Biochemist: The target is regulatory protein RecX from Enterovirga, possibly just one domain of it. Its sequence is: MTQLSRSDRPRPVTRLCLERAALHYLERYASSSENLRRVLTDKVRRRLGPGEPVAGEVASTIAEVIQRLAQGGFLDDRSYAEAKVGSLLRRGASLRAVRSKLRGKGVGEETIAAALAGHSPDELALARRYAERRRLGPWRTRPDPKARDRDLASLCRAGFPYAIARAALEPES
The first template is a 63-residue minibinder: MNYFGKYTEEEVREMFKKLAKDAGIDSEELIEKSMKNFDYNIKRGFEQIEILVKLVFKKVAAQ

Co-folded model of the target and the binder:
């Protein structure tokens, strides 16, 4: 059999290869099922080169690996979402940013809503935490009354509603 | 018992004991739970023994 040049020959993608990649990823990172599926698909695409589709057999093998990991208790979207929400809220992320981040990780809307409800977030407190971390408004190292419009814009860009952003920059009573 | 001809049951048990020691945990119950969870996942078709040991330990130790 005549081989193509070595630069044109695709490297084999086996079930064991995909299994190893998935387990190594989960050793380092928490993940949703959909995010892990995307990670594995992207690894395959990088091996295939630009413009090459992922074969249906490879996609089916990825799905099987994901299913077994879920059955083994290594993937749980609800637990992932609850932990991720907690982490983001501790950093002062806005509710809009939290929802956007979790959607980007493939978490379903019902799961996101449940995770947020369980934390009972106070968005004004979140905005104040954000401002404190970023040294905005009353948390500026050097007072600058001219910075109010820039600080307000920063909070709005981070996803806080205008009224909340404005209140966060006022001194607490 | 030999897992895929690569490791004995005793060798895998020692891997869990080392992970527990490195984590500062002295618990025979943890080792037993880890071995049972490992066996369950091997039966489900996982073949990556070393990585599976680490993941099983991480999950069981967090319980």
């Amino acid at each position: 059999m005549t081989q193509l040049s070595r630069s044109d020959r695709p490297r084999p993608v086996t079930r064991l290869c995909l299994e190893r990649a998935a387990l190594h990823y989960l050793e380092r990172y928490a993940s949703s099922s959909e995010n892990l599926r995307r990670v594995l698909t992207d690894k395959v695409r990088r091996r295939l080169g630009p413009g090459e589709p992922v074969a249906g057999e490879v996609a089916s093998t990825i799905a099987e690996v994901i299913q077994r990991l879920a059955q083994g208790g290594f993937l749980d979207d609800r637990s992932y979402a609850e932990a991720k929400v907690g982490s983001l809220l501790r950093r002062g992320a806005s509710l809009r940013a939290v929802r956007s981040k979790l959607r980007g990780k493939g978490v379903g809307e019902e799961t996101i809503a449940a995770a947020l409800a369980g934390h009972s977030p106070d968005e004004l407190a979140l905005a104040r935490r954000y401002a404190e971390r970023r040294r905005l408004g009353p948390w500026r190292t050097r007072p600058d009354p001219k910075a109010r419009d820039r600080d307000l814009a920063s909070l709005c860009r981070a996803g806080f509603p205008y009224a909340i952003a404005r209140a966060a920059l006022e001194p607490e009573s | 018992m030999n897992y895929f001809g690569k490791y004995t049951e005793e060798e895998v048990r020692e891997m869990f004991k080392k992970l527990a020691k490195d984590a500062g945990i002295d618990s025979e119950e943890l080792i037993e739970k880890s071995m049972k969870n490992f066996d369950y996942n091997i039966k489900r078709g996982f073949e990556q023994i070393e990585i599976l040991v680490k993941l099983v330990f991480k999950k069981v130790a967090a319980q």
Every structure and every verdict in this conversation is computed; none comes from a binding measurement. First trial: position 46, in the loop between the binder's helices 2 and 3. Which better describes the F46Y variant: a stronger binder than the template, or a weaker one?

Structural biologist: A weaker one, by prediction. In the template, F46 lies against the target's E19, L23, R68 and L69. Y46 keeps E19, L23 and L69 and adds a side-chain hydrogen bond to the backbone of L69, but it loses R68. Next door, the binder's Q48 also loses its contact with E19. Perhaps the added hydroxyl sits poorly in a largely greasy site, and one new hydrogen bond doesn't pay for that. F46 stays.

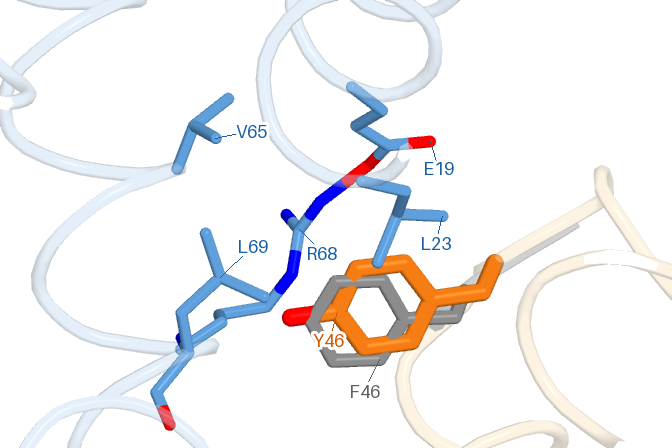
Close-up of F46Y, with the old side chain gray, the new one orange, and the target's E19, L23, V65, R68 and L69 blue. Throughout, dashed lines are the polar contacts of just the one model drawn; the text goes by what most predictions agree on, which may be fewer bonds.

Biochemist: Same position, same template. If we swap in the F46N variant, does the binder hold onto the target any differently?

Structural biologist: Yes, it is predicted to lose hold, and by a large margin. F46 offers a broad hydrophobic ring to the target's E19, L23, R68 and L69. Asparagine is small and polar, so it probably can't fill that role. The model doesn't settle on a reliable placement for the variant, so there are no new contacts to read. The template is unchanged.

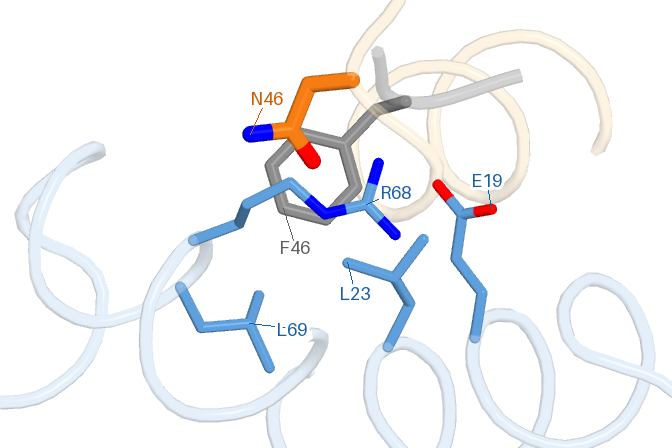
Close-up of F46N laid onto the earlier design's pose, with the old side chain gray, the new one orange, and the target's E19, L23, R68 and L69 blue.

Biochemist: Then a side chain that is hydrophobic but not aromatic. Could I trouble you to assess whether F46M turns this binder into a better or a worse binder?

Structural biologist: A much worse binder, according to the prediction. Methionine is greasy and fairly long, yet the model again gives no trustworthy pose, so what happens to the contacts with the target's E19, L23, R68 and L69 is unknown. One inference is that hydrophobicity alone isn't enough here, and that the flat aromatic ring matters. F46 remains in the template.

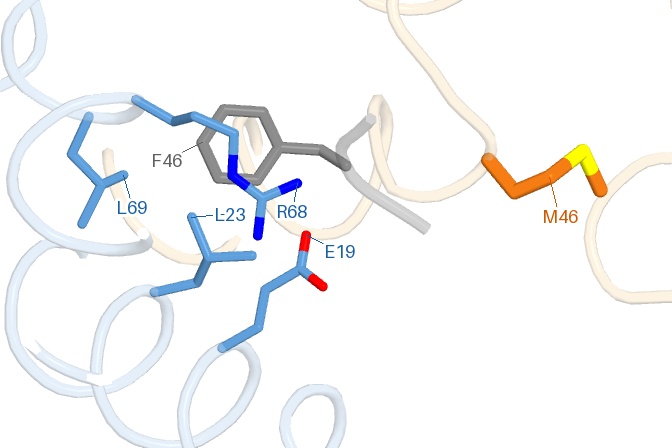
Close-up of F46M laid onto the earlier design's pose, with the old side chain gray, the new one orange, and the target's E19, L23, R68 and L69 blue.

Biochemist: Two residues along the same loop is Q48, which touches the target's E19, R20 and L23. I'm deciding whether to order the Q48N variant. Does it bind the target better or worse than the template?

Structural biologist: Better; binding is predicted to improve. N48 forms a side-chain hydrogen bond to the target's E19, and its backbone forms another to the same residue. It still touches R20 but gives up L23. Elsewhere, the binder's R44 now rests against the target's R68. Asparagine keeps the amide on a shorter side chain, which may suit a spot so close to E19. Q48N is carried forward, so the template now has N48.

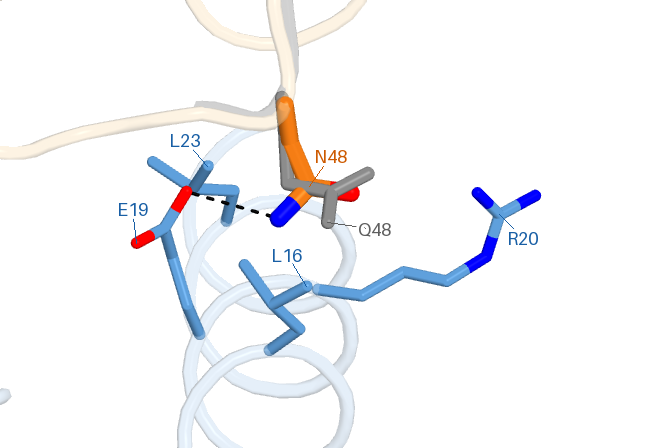
Close-up of Q48N, with the old side chain gray, the new one orange, and the target's L16, E19, R20 and L23 blue.

Biochemist: On to helix 3, where I51 sits against the target's L23 and H24. Which better describes the I51P variant: a stronger binder than the template, or a weaker one?

Structural biologist: A far weaker one, the predictions say. Proline generally disrupts a helix when placed within it, and helix 3 carries many of the binder's contacts, so the damage probably reaches beyond one side chain. The model offers no dependable pose, which means the fate of the L23 and H24 contacts can't be read. I51 stays in the template.

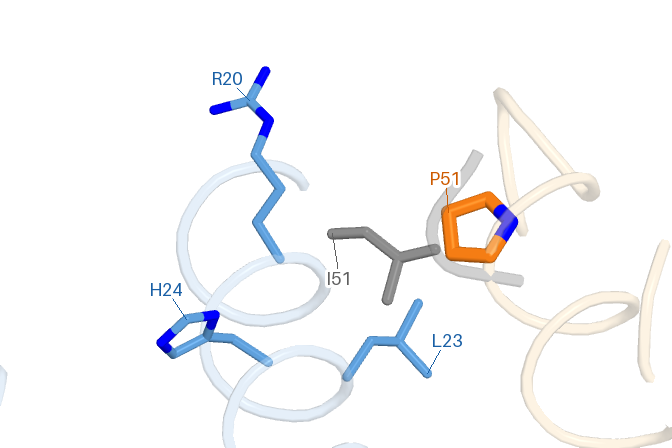
Close-up of I51P, with the old side chain gray, the new one orange, and the target's R20, L23 and H24 blue.

Biochemist: Now R44, in helix 2. In the template its side chain lies against the target's R68, and its backbone hydrogen-bonds to that same residue. If we swap in the R44E variant, does the binder hold onto the target any differently?

Structural biologist: Yes, it is expected to lose hold, though this isn't one of the severe drops. The backbone hydrogen bond to R68 survives, but the side-chain packing is gone. Opposite charges might have suggested a salt bridge between E44 and the target's R68, yet none appears in the model. The lost packing is the likeliest reason for the result. R44 is kept.

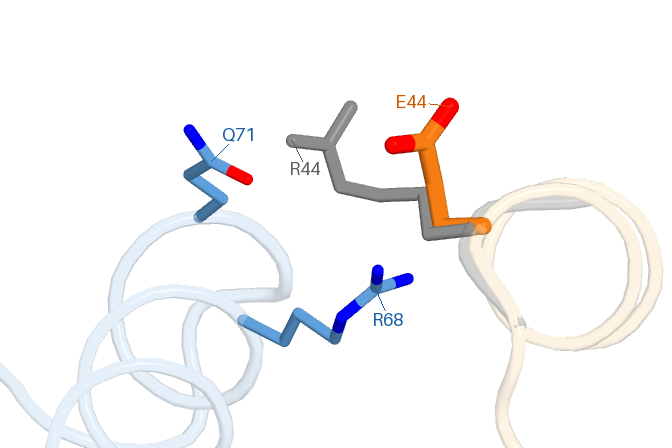
Close-up of R44E, with the old side chain gray, the new one orange, and the target's R68 and Q71 blue.

Biochemist: Back to helix 3, where V56 touches the target's F74. Could I trouble you to assess whether V56M turns this binder into a better or a worse binder?

Structural biologist: A much worse binder, as predicted. Methionine is still hydrophobic, so polarity isn't the problem. It is longer than valine, and the space beside F74 may not accommodate it. That remains a guess, because the model gives no reliable pose for the variant. The template keeps V56.

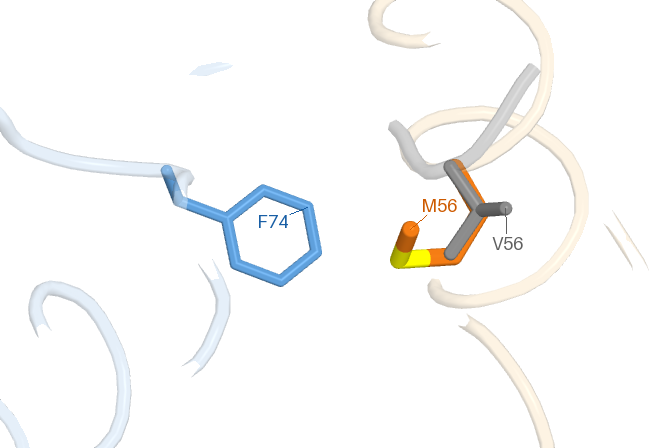
Close-up of V56M, with the old side chain gray, the new one orange, and the target's F74 blue.

Biochemist: Let's return to the loop with a larger aromatic. I'm deciding whether to order the F46W variant. Does it bind the target better or worse than the template?

Structural biologist: Worse; binding is predicted to drop sharply. W46 still reaches everything F46 did: the target's E19, L23, R68 and L69. The changes are around it. The backbone hydrogen bonds from the binder's E47 and N48 to E19 disappear, and R44 no longer touches R68. Tryptophan is bulkier than phenylalanine, so it may fit only by shifting the loop. F46 stays.

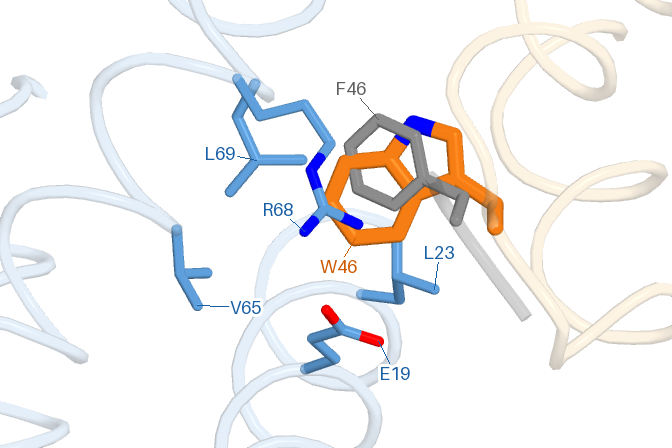
Close-up of F46W, with the old side chain gray, the new one orange, and the target's E19, L23, V65, R68 and L69 blue.

Biochemist: N41, in helix 2, also lies against the target's F74. Which better describes the N41L variant: a stronger binder than the template, or a weaker one?

Structural biologist: A far weaker one, in the model's estimate. L41 keeps the contact with F74, but the binder's L52 moves off F74 and onto the target's L23, while R44 loses R68. A greasy residue beside an aromatic ring looks sensible on paper, so the size of the drop is surprising. The rearranged neighbours are a clue, but the contacts don't fully explain it. N41 remains.

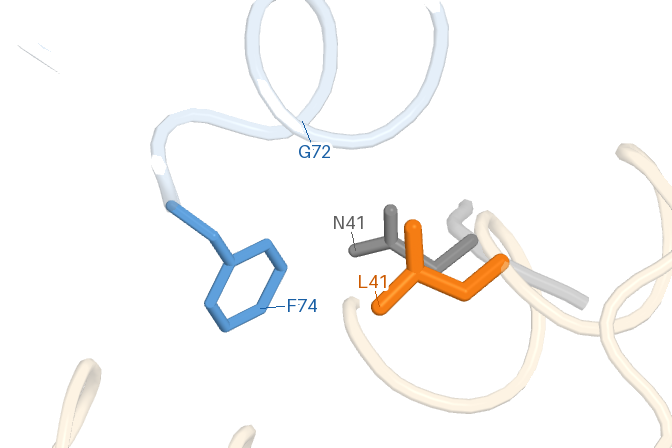
Close-up of N41L, with the old side chain gray, the new one orange, and the target's G72 and F74 blue.

Biochemist: That brings us to L52 itself, in helix 3, which packs against the target's F74. If we swap in the L52A variant, does the binder hold onto the target any differently?

Structural biologist: Yes, it is predicted to lose hold badly. Alanine is hydrophobic but much smaller, so it probably leaves F74 poorly covered. The model has no confident placement for this variant, so that reading rests on size rather than on observed contacts. The template keeps L52.

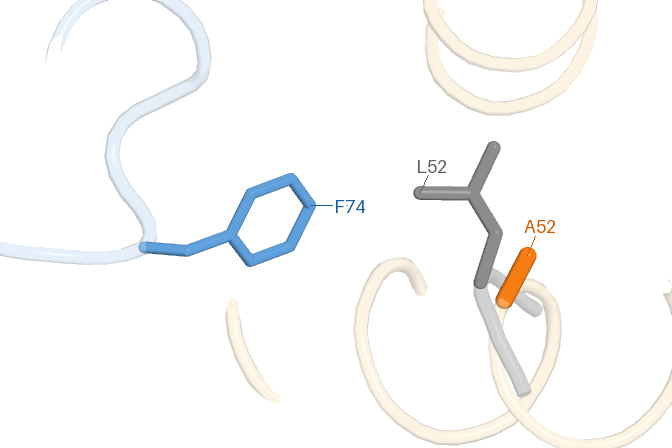
Close-up of L52A, with the old side chain gray, the new one orange, and the target's F74 blue.

Biochemist: V56 again, this time with a branched side chain only slightly larger than valine. Could I trouble you to assess whether V56L turns this binder into a better or a worse binder?

Structural biologist: A much worse binder, by prediction. L56 still touches the target's F74, but the surroundings suffer: the binder's K59 loses its side-chain hydrogen bond to the backbone of G72, F46 loses L23, and R44 loses R68. As with methionine, the extra bulk may be the trouble. V56 stays.

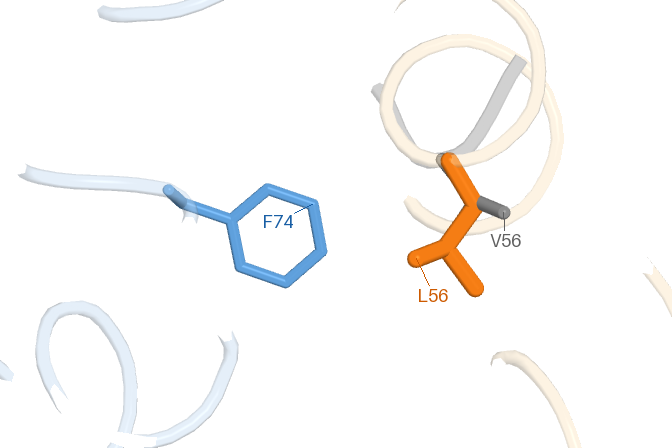
Close-up of V56L, with the old side chain gray, the new one orange, and the target's F74 blue.

Biochemist: Next is E47, in the loop. It forms a salt bridge with the target's R15, touches L16, and makes a backbone hydrogen bond to E19. I'm deciding whether to order the E47K variant. Does it bind the target better or worse than the template?

Structural biologist: Worse; a large drop in binding is predicted. Only the backbone hydrogen bond to E19 remains. The salt bridge and the L16 contact are both gone. Lysine puts a positive charge near the target's positive R15, so attraction probably gives way to repulsion. E47 is retained.

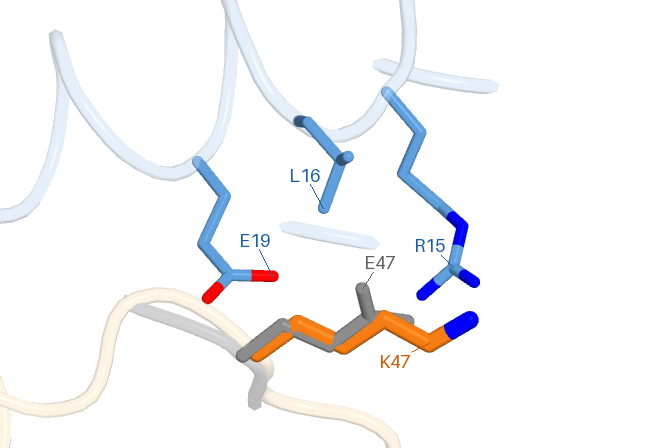
Close-up of E47K, with the old side chain gray, the new one orange, and the target's R15, L16 and E19 blue.

Biochemist: Position 44 once more, where the template still has arginine against the target's R68. Which better describes the R44L variant: a stronger binder than the template, or a weaker one?

Structural biologist: A stronger one, the predictions suggest. L44 keeps both the backbone hydrogen bond and the packing at R68, and adds contact with the target's Q71. Nearby, the binder's F46 gains F74 and I51 gains E27. Leucine's uncharged, compact side chain seems to pack well here, whereas glutamate lost its packing. R44L is carried forward, so the template now has L44 and N48.

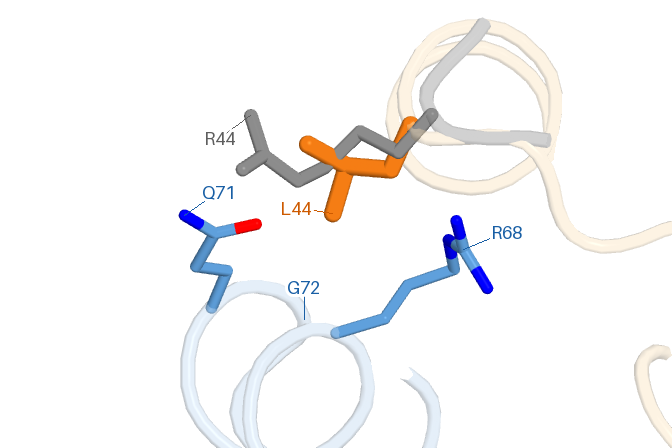
Close-up of R44L, with the old side chain gray, the new one orange, and the target's R68, Q71 and G72 blue.

Biochemist: K59 is near the end of the helix 3 contacts. Its side chain hydrogen-bonds to the backbone of the target's G72 and touches G73 and F74. If we swap in the K59F variant, does the binder hold onto the target any differently?

Structural biologist: Not really; the predicted binding is about the same. F59 keeps F74 but gives up the hydrogen bond and G73. The binder's F46 also loses F74, while K58 gains a side-chain hydrogen bond to the backbone of L26 and a contact with E27. Those gains and losses may roughly cancel. With no clear advantage, the substitution isn't adopted and K59 stays.

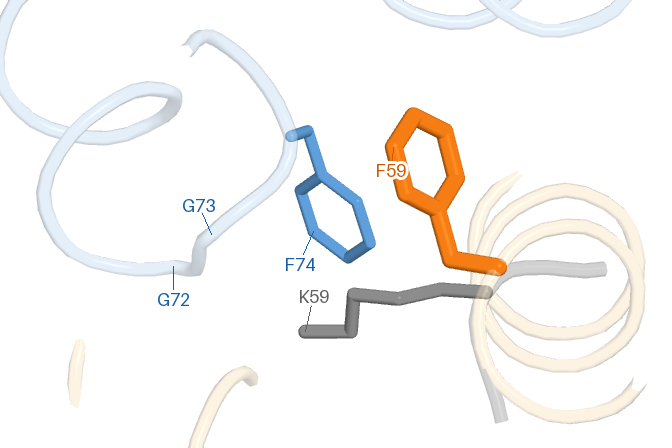
Close-up of K59F, with the old side chain gray, the new one orange, and the target's G72, G73 and F74 blue.

Biochemist: L52 again, now with a long, charged side chain facing the target's F74. Could I trouble you to assess whether L52R turns this binder into a better or a worse binder?

Structural biologist: A much worse binder, as modelled. Arginine has the length that alanine lacked, but it brings a charge to a spot where leucine made a hydrophobic contact. That mismatch is the likely reason, though no reliable pose is available to confirm it. L52 stays in the template.

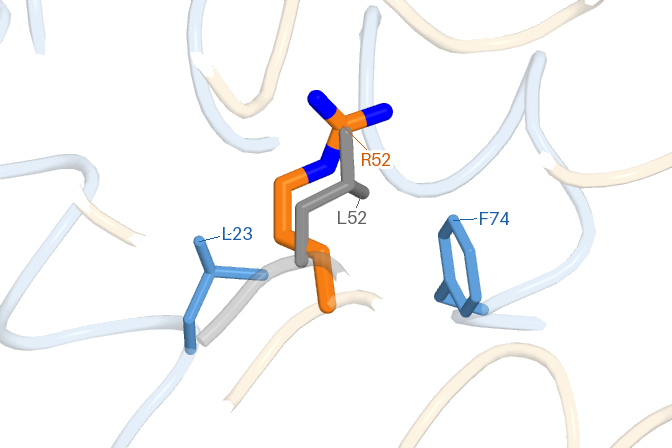
Close-up of L52R, with the old side chain gray, the new one orange, and the target's L23 and F74 blue.

Biochemist: And I51, which now touches the target's L23, H24 and E27. I'm deciding whether to order the I51W variant. Does it bind the target better or worse than the template?

Structural biologist: Neither; it is predicted to bind about the same. W51 keeps all three contacts and adds R20. Tryptophan is large but still mostly hydrophobic, so the site seems to tolerate it, yet the wider reach brings no predicted gain. I51 is kept.

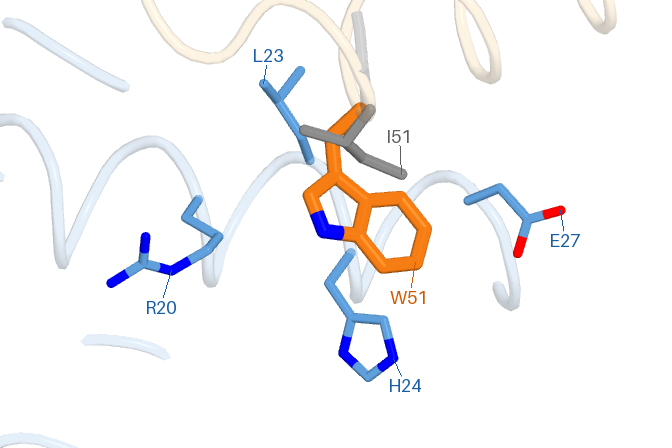
Close-up of I51W, with the old side chain gray, the new one orange, and the target's R20, L23, H24 and E27 blue.

Biochemist: So which design finishes as the overall best?

Structural biologist: The template carrying R44L and Q48N. It is predicted to bind far better than the starting design, and each substitution was predicted to help when it was added.
Its sequence is: MNYFGKYTEEEVREMFKKLAKDAGIDSEELIEKSMKNFDYNIKLGFENIEILVKLVFKKVAAQ

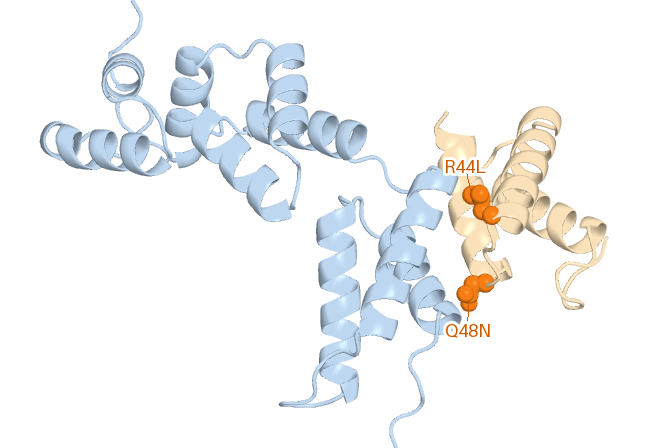
The whole final complex, with the target pale blue, the binder pale orange, and the side chains that differ from the start shown as orange spheres.

Biochemist: What does this target want from a binder?

Structural biologist: The predictions favor a hydrophobic core with a few well-placed polar contacts around it. At 46, keep phenylalanine: tyrosine, tryptophan, methionine and asparagine all fall short, so both ring and size seem to count. Around the target's F74, keep L52 and V56. Alanine and arginine fail at 52, and the larger methionine and leucine fail at 56. Keep N41 there too, since leucine is predicted to be much worse, for reasons that remain unclear.

In the loop, position 47 wants a negative charge for the target's R15, so avoid lysine. Position 48 favors asparagine, which hydrogen-bonds to E19, over glutamine. At 44, leucine beats arginine, and glutamate is worse than arginine.

Some positions are more forgiving. Isoleucine and tryptophan look equivalent at 51, but proline should be avoided. Lysine and phenylalanine look equivalent at 59. The broader caution is that keeping a contact isn't enough: F46W, N41L and V56L all still touch their old partners, yet are predicted to bind far worse as contacts around them are lost.